Nanobody design review: group 1 truncated hemoglobin

The target is a group 1 truncated hemoglobin from unclassified Alphaproteobacteria.

Target sequence: MPNQGQTLFERIGGEFTINAVVDEFYDRVLNDDRINYFFDNISMDMQIRKLKVFLKLAFEEQKTYPSFEMRKAHAPLVERGLNDTHIDILLEHMTQTLKIHKVPLDVIEETINKIEKYRDDVLNR

Starting nanobody (both chains are numbered sequentially): QVQLQESGGGLVQPGGSLRLSCAASGSISRLFPMGWYRQAPGKQREQVATISSFGIARYADSVKGRFTISRDNAKNTVYLQMNSLKPEDTAVYYCNAKVTDRKGWLINSWGQGTQVTVSS

A model of the two together, with the target as the first chain:
């Protein structure tokens, strides 16, 4: 096995960092009126848990989140107008959150690139 | 349930100042952004200023430089300092907070509003 410095999970700072990043990410998102209405009437605890699981999977080199589940989860939002502009807003909030938590830029870039692979699934296209 | 109590509204001369306060109480698991929106007669409600629990503030262009939002997380309270008030600022000002209840559901909570009137 490569040394521990090679897994993205370890390089981002482990579970403690993931928990802090997710909490601040949603704080930023909910403060942004351009996108926060998509979160009305949902279980926020469930959303937080889902993102933590997703980031943990994104940090594992050989695992992907199932396309069917991603599409199913976001299809109602697409019907409400979720589009590329909203994805860009979310990715910028994630980028800024990772920066504030002092995640190295190369690790941030790798993380964002992995999330980006799901854009078409999220938009159901 | 979550309750928001506004205070600090009133009648003021152009160029004057007011400070609005809003305290959140009730069954709160987590308090996310708080802020202020306003609605003048015949107009749609608009954002004035919001502030995240981590202290990140956002302002409408029309109030930037004149209004300052702040919050005290220990008291679950948000403040809006309104300086250089203009007749165009006349509106009912509503406090808003996004909170989770004990079951983790996001609640978008609103206060009853406080009148701000700027007139000579």
């Amino acid at each position: 096995m490569p040394n521990q410095g090679q897994t993205l999970f370890e390089r981002i700072g482990g579970e403690f960092t993931i928990n802090a990043v997710v909490d601040e990410f949603y704080d930023r998102v909910l403060n942004d009126d351009r996108i926060n209405y998509f979160f009305d009437n949902i279980s926020m605890d469930m959303q937080i848990r889902k993102l933590k699981v997703f980031l943990k999977l994104a940090f594992e080199e050989q695992k992907t989140y199932p396309s069917f589940e991603m599409r199913k989860a976001h299809a109602p939002l697409v019907e409400r107008g979720l589009n590329d502009t909203h994805i860009d807003i979310l990715l910028e909030h994630m980028t800024q959150t990772l920066k504030i938590h002092k995640v190295p830029l190369d690790v941030i870039e790798e993380t964002i690139n992995k999330i980006e692979k799901y854009r078409d699934d999220v938009l159901n296209r | 349930q979550v309750q928001l109590q506004e205070s600090g509204g009133g009648l003021v001369q152009p160029g004057g100042s007011l400070r609005l306060s809003c305290a959140a109480s009730g069954s709160i698991s987590r308090l996310f952004p708080m802020g202020w929106y306003r609605q003048a007669p015949g107009k749609q409600r608009e954002q004035v200023a919001t502030i995240s629990s981590f202290g990140i503030a956002r302002y409408a262009d029309s109030v930037k430089g004149r209004f300052t939002i702040s919050r005290d997380n220990a008291k679950n309270t948000v403040y809006l300092q309104m300086n250089s008030l203009k007749p165009e600022d006349t509106a009912v000002y509503y406090c808003n907070a996004k909170v989770t209840d004990r079951k983790g559901w996001l609640i978008n909570s609103w206060g009853q509003g406080t009148q701000v009137t700027v007139s000579s």

Every structure and binding effect described here comes from computational prediction, not measurement.

Step 1. For the S53R, F54Y, W105M variant, the predicted interface is far worse, and the starting design remains the current lead. In the lead, Ser53 and Phe54 of CDR2 hydrogen-bond to target Asp27, while Trp105 of CDR3 rests on the target's Asn41–Ser43 loop. The variant has no reliable placement, so no single replacement can be blamed.

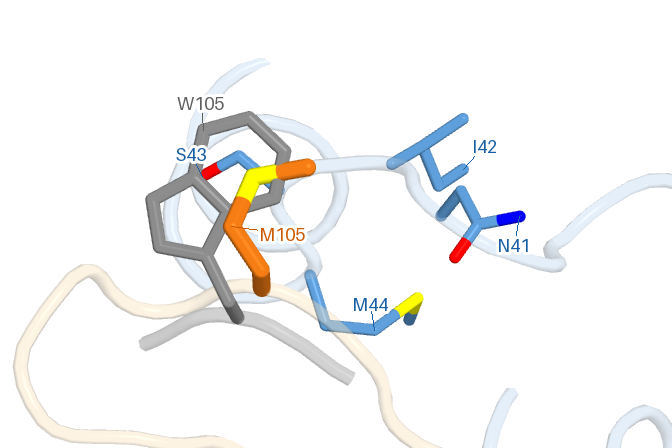
W105M beside target Asn41, Ile42, Ser43 and Met44, with the old side chain gray, the new one orange and target residues blue. Here and below, any dashes link polar atoms that lie close in one sampled model; the text goes by what most predictions agree on, which may be fewer bonds.

Step 2. Carrying I51T and I56T in CDR2, the binder is predicted to bind like the current lead, which stays. Position 51 only grazes target Asn31 either way. Thr56 gives up isoleucine's packing on target Arg28 but keeps the backbone hydrogen bond to Asn31, suggesting that this packing is dispensable.

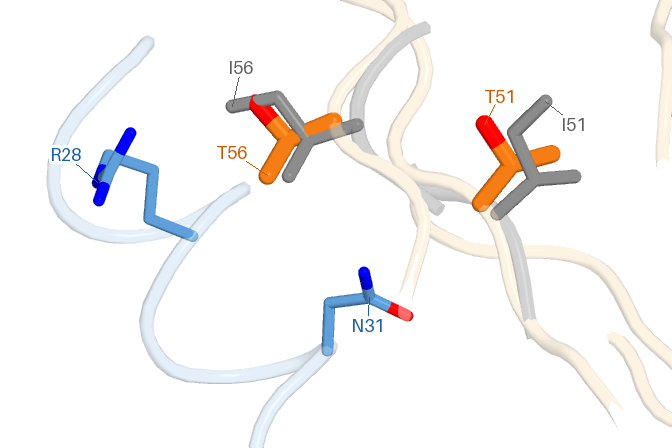
I56T and I51T with target Arg28 and Asn31.

Step 3. With R30N in CDR1, predicted affinity declines, and the replacement is dropped. The binder's Arg30 packs against target Asp23 and forms a salt bridge with it. The shorter, neutral asparagine loses both and merely brushes target Asp45, so reach and positive charge probably matter here.

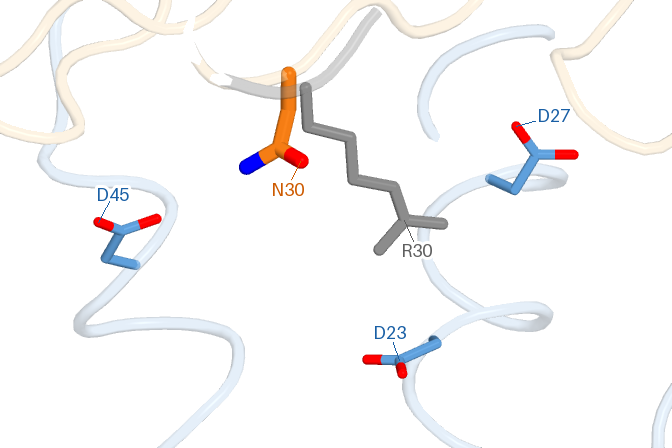
R30N with target Asp23, Asp27 and Asp45.

Step 4. The P33H, T100W, L106M variant is predicted to be a far worse binder than the current lead and is discarded. In the lead, Pro33 of CDR1 sits against target Leu30 and Asn31. In CDR3, Thr100 meets target Met44, and Leu106 meets target Leu30, Phe39 and Met44. Bulkier rings may crowd this patch, but the model finds no dependable complex to confirm it.

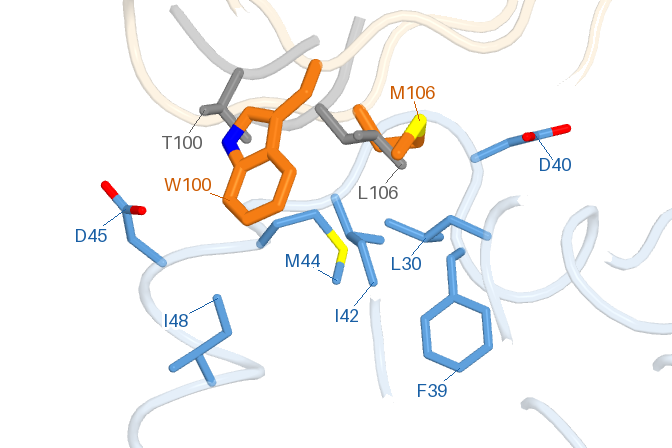
L106M and T100W among target Leu30, Phe39, Ile42 and Met44.

Step 5. Taken on its own, S53N appears neutral for predicted binding and is not kept. Asn53 retains the backbone hydrogen bond to target Asp27 but loses the one made by serine's hydroxyl, which therefore seems to add little.

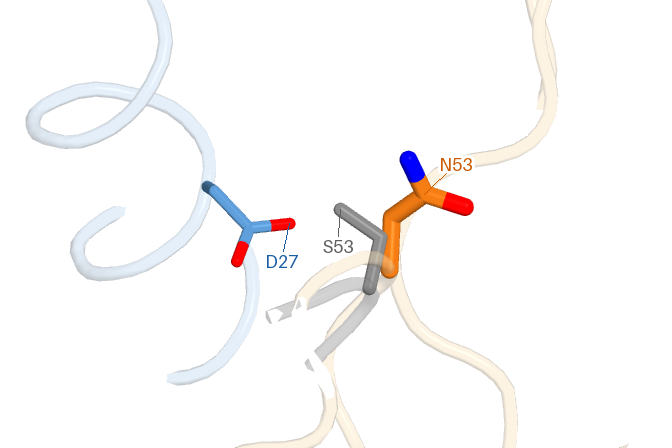
S53N beside target Asp27.

Step 6. Against the current lead, P33S, S52T and L106M sharply lower predicted affinity and are rejected. Ser33 gains a hydrogen bond to target Asn31 but leaves target Leu30. Thr52 in CDR2 loses serine's hydrogen bond to target Asp27, and Met106 no longer packs on target Phe39. Nearby, Phe54 and Ile56 lose their backbone hydrogen bonds, and Arg58 its packing on target Asn31. The binder seems to sit less snugly, though the three effects cannot be separated.

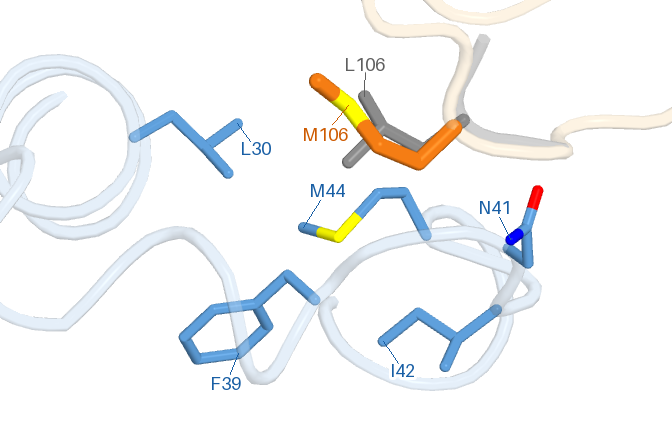
L106M with target Leu30, Phe39, Ile42 and Met44.

Step 7. For the I56L, R58H, L106R variant, the modelled interface is much weaker, so the lead is unchanged. R58H removes a CDR2 salt bridge to target Asp32, I56L reshapes the side chain resting on target Arg28, and L106R brings a charge to the hydrophobic patch around target Leu30 and Phe39. That charge is a plausible cause, but the variant cannot be placed with confidence.

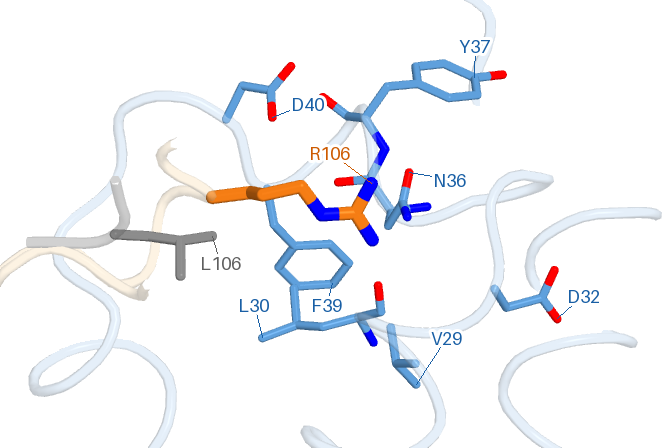
L106R overlaid on the earlier design's pose, near target Leu30, Asn36, Phe39 and Asp40.

Step 8. Carrying S52F and G104P, the binder is expected to bind far worse than the current lead, and neither is kept. Phenylalanine replaces a small hydrogen-bonding residue lodged against target Asp27 and Asn31. Proline stiffens CDR3 and removes a backbone NH where Gly104 bonds to the main chain of target Met44 and Asp45. Either could be disruptive, and no trustworthy pose emerges to distinguish them.

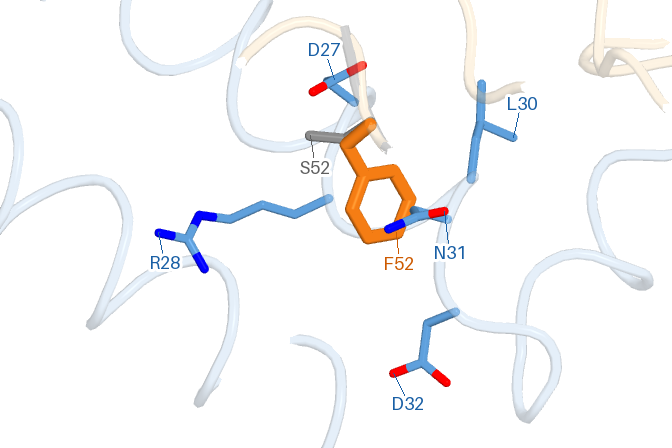
S52F overlaid on the earlier design's pose, near target Asp27, Leu30 and Asn31.

Step 9. With W105I, predicted affinity improves, and this variant becomes the current lead. Ile105 covers target Asn41, Ile42 and Ser43, as tryptophan does. The binder's Leu106 gains a backbone hydrogen bond to Asn41, while Gly104 loses its bond to target Asp45. The smaller, β-branched side chain may help CDR3 lie along the target loop, main chain to main chain.

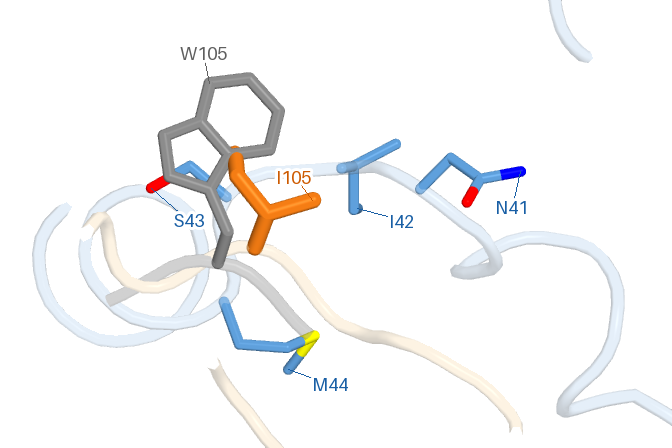
W105I against target Asn41, Ile42, Ser43 and Met44.

Step 10. The L106I variant is predicted to be a worse binder than the current lead, so leucine stays. Ile106 keeps the backbone bonds to target Asn41 and Ile42 and still touches target Met44, but loses target Leu30 and Phe39. The binder's Phe32 also replaces Thr100 against Met44. Branching closer to the backbone apparently leaves the hydrophobic patch less well filled.

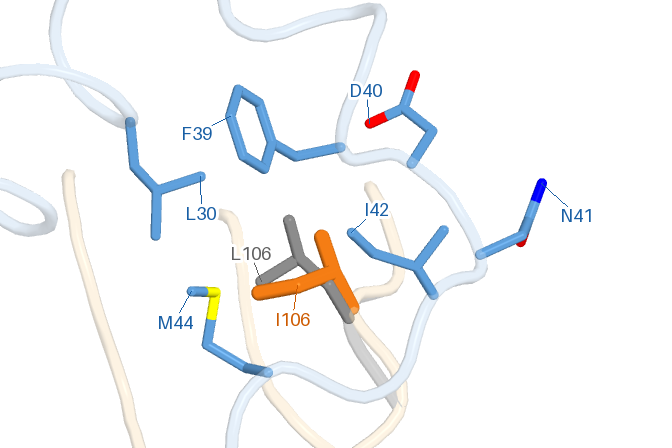
L106I with target Leu30, Phe39, Asn41, Ile42 and Met44.

Step 11. Taken together, T50D and S53D appear to strongly disfavor binding in the model and are dropped. In the lead, Thr50 of CDR2 hydrogen-bonds to target Asn31, and Ser53 to target Asp27. Repulsion from this acidic helix is a reasonable explanation, but the pose is too uncertain to show it.

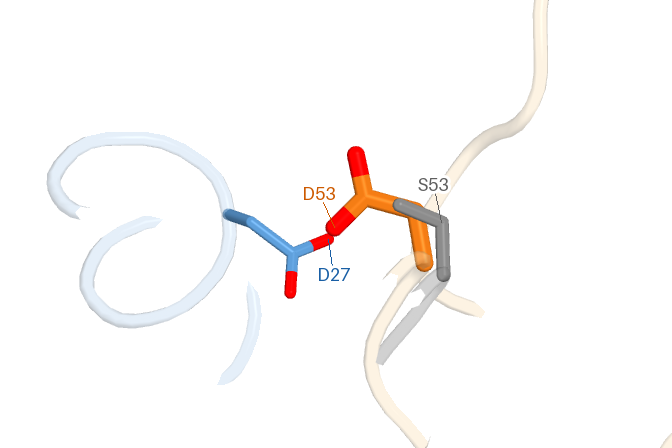
S53D overlaid on the earlier design's pose, beside target Asp27.

Step 12. Against the current lead, F54Y leaves predicted affinity about level and is not adopted. Tyrosine keeps the packing on target Glu24 and Asp27 and the backbone bond to Asp27. Its tolerance here points to S53R or W105M as the likelier trouble in step 1.

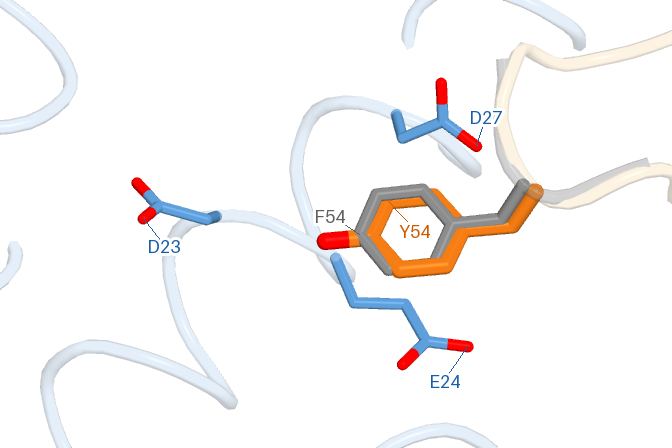
F54Y with target Asp23, Glu24 and Asp27.

Step 13. For the L31I, S53A variant, the predicted interface is better, making it the current lead. Binder position 31 in CDR1 has no lasting target contact before or after. Ala53 lacks the hydroxyl but keeps the backbone bond to target Asp27. Elsewhere, Phe54 gains packing on target Asp23, and Lys98 of CDR3 forms a salt bridge with target Asp40. A subtle reseating may explain the gain, which cannot be assigned to either replacement.

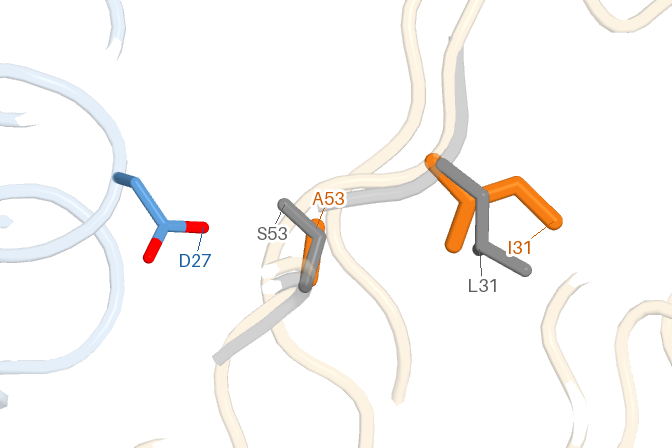
S53A and L31I, with target Asp27.

Step 14. Carrying A53S, A57T and K103R, the binder is predicted to match the current lead, which is retained. Ser53 restores the side-chain bond to target Asp27, while Ser52 loses its packing there. Position 57 in CDR2 stays clear of the target, and position 103 in CDR3 still only skims target Ser43. As in step 5, the serine hydroxyl looks optional.

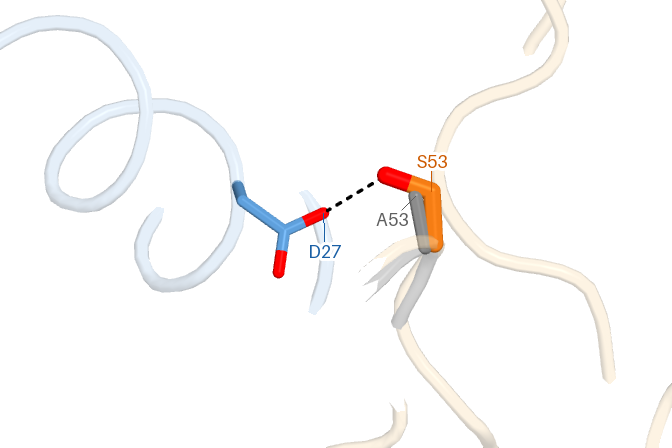
A53S beside target Asp27.

Step 15. With T50S, predicted affinity falls steeply, so threonine stays. Ser50 still hydrogen-bonds to target Asn31, and the only contact lost is Arg58's packing on that residue. Threonine's methyl group may brace the surrounding side chains, but the contacts do not account for so large a drop.

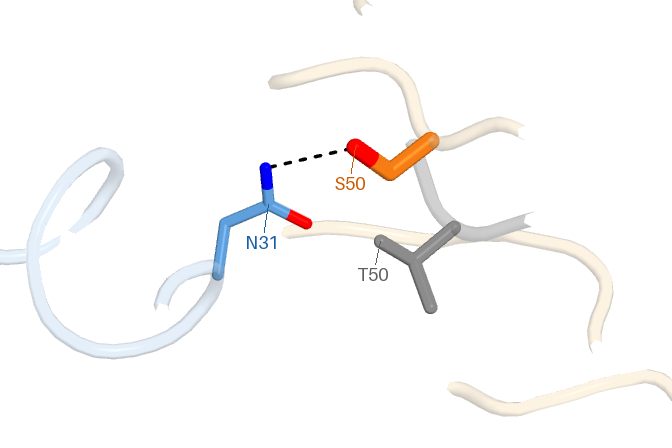
T50S beside target Asn31.

Step 16. The F32Y, R58N, V99A variant is predicted to be a better binder than the current lead and takes its place. Tyr32 in CDR1 packs on target Leu30 as phenylalanine does, and position 99 in CDR3 makes no steady contact either way. Asn58 trades arginine's packing on target Asn31 and salt bridge with target Asp32 for a hydrogen bond to the Asn31 backbone. It also removes a positive charge near target Arg34. That relief may help, although no variant isolates it.

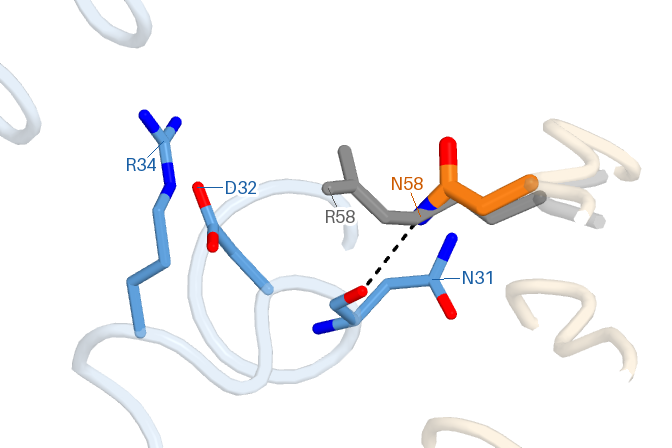
R58N with target Asn31, Asp32 and Arg34.

The step 16 design is the best overall and is predicted to bind far better than the start, with a confidently modelled interface. It carries L31I, F32Y, S53A, R58N, V99A and W105I.

Final sequence: QVQLQESGGGLVQPGGSLRLSCAASGSISRIYPMGWYRQAPGKQREQVATISAFGIANYADSVKGRFTISRDNAKNTVYLQMNSLKPEDTAVYYCNAKATDRKGILINSWGQGTQVTVSS

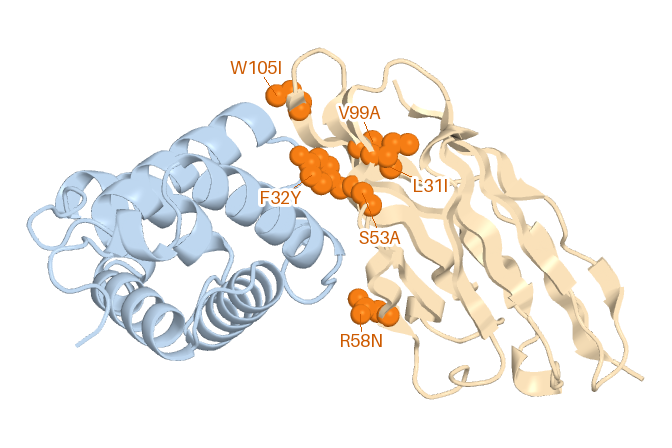
The final complex, with the target pale blue, the binder pale orange and side chains that differ from the start as orange spheres.

The predictions favor a binder that grips both the target's acidic helix, from Asp23 to Asn31, and its loop around Ile42. On the helix, they favor Arg30 for target Asp23, Thr50 and Ser52 for hydrogen bonds to target Asn31 and Asp27, and an aromatic ring at 54. Binder positions 53 and 56 appear to work mainly through their backbones, with alanine sufficient at 53, and a neutral asparagine is compatible with 58. In the final model, framework Tyr37 and Gln47 also hydrogen-bond to target Asp33, and Lys98 pairs with target Asp40.

Along the loop, the predictions favor isoleucine over tryptophan at 105, and leucine at 106 to reach target Leu30, Phe39 and Met44. Gly104 and Leu106 supply the backbone pairing, while Pro33 and an aromatic residue at 32 cover target Leu30. Asparagine at 30, serine at 50 and isoleucine at 106 each weaken predicted binding on their own. Bulk at 33, 52 or 100, charge at 50, 53 or 106, and proline at 104 are also best avoided, though the evidence against them comes only from combined replacements.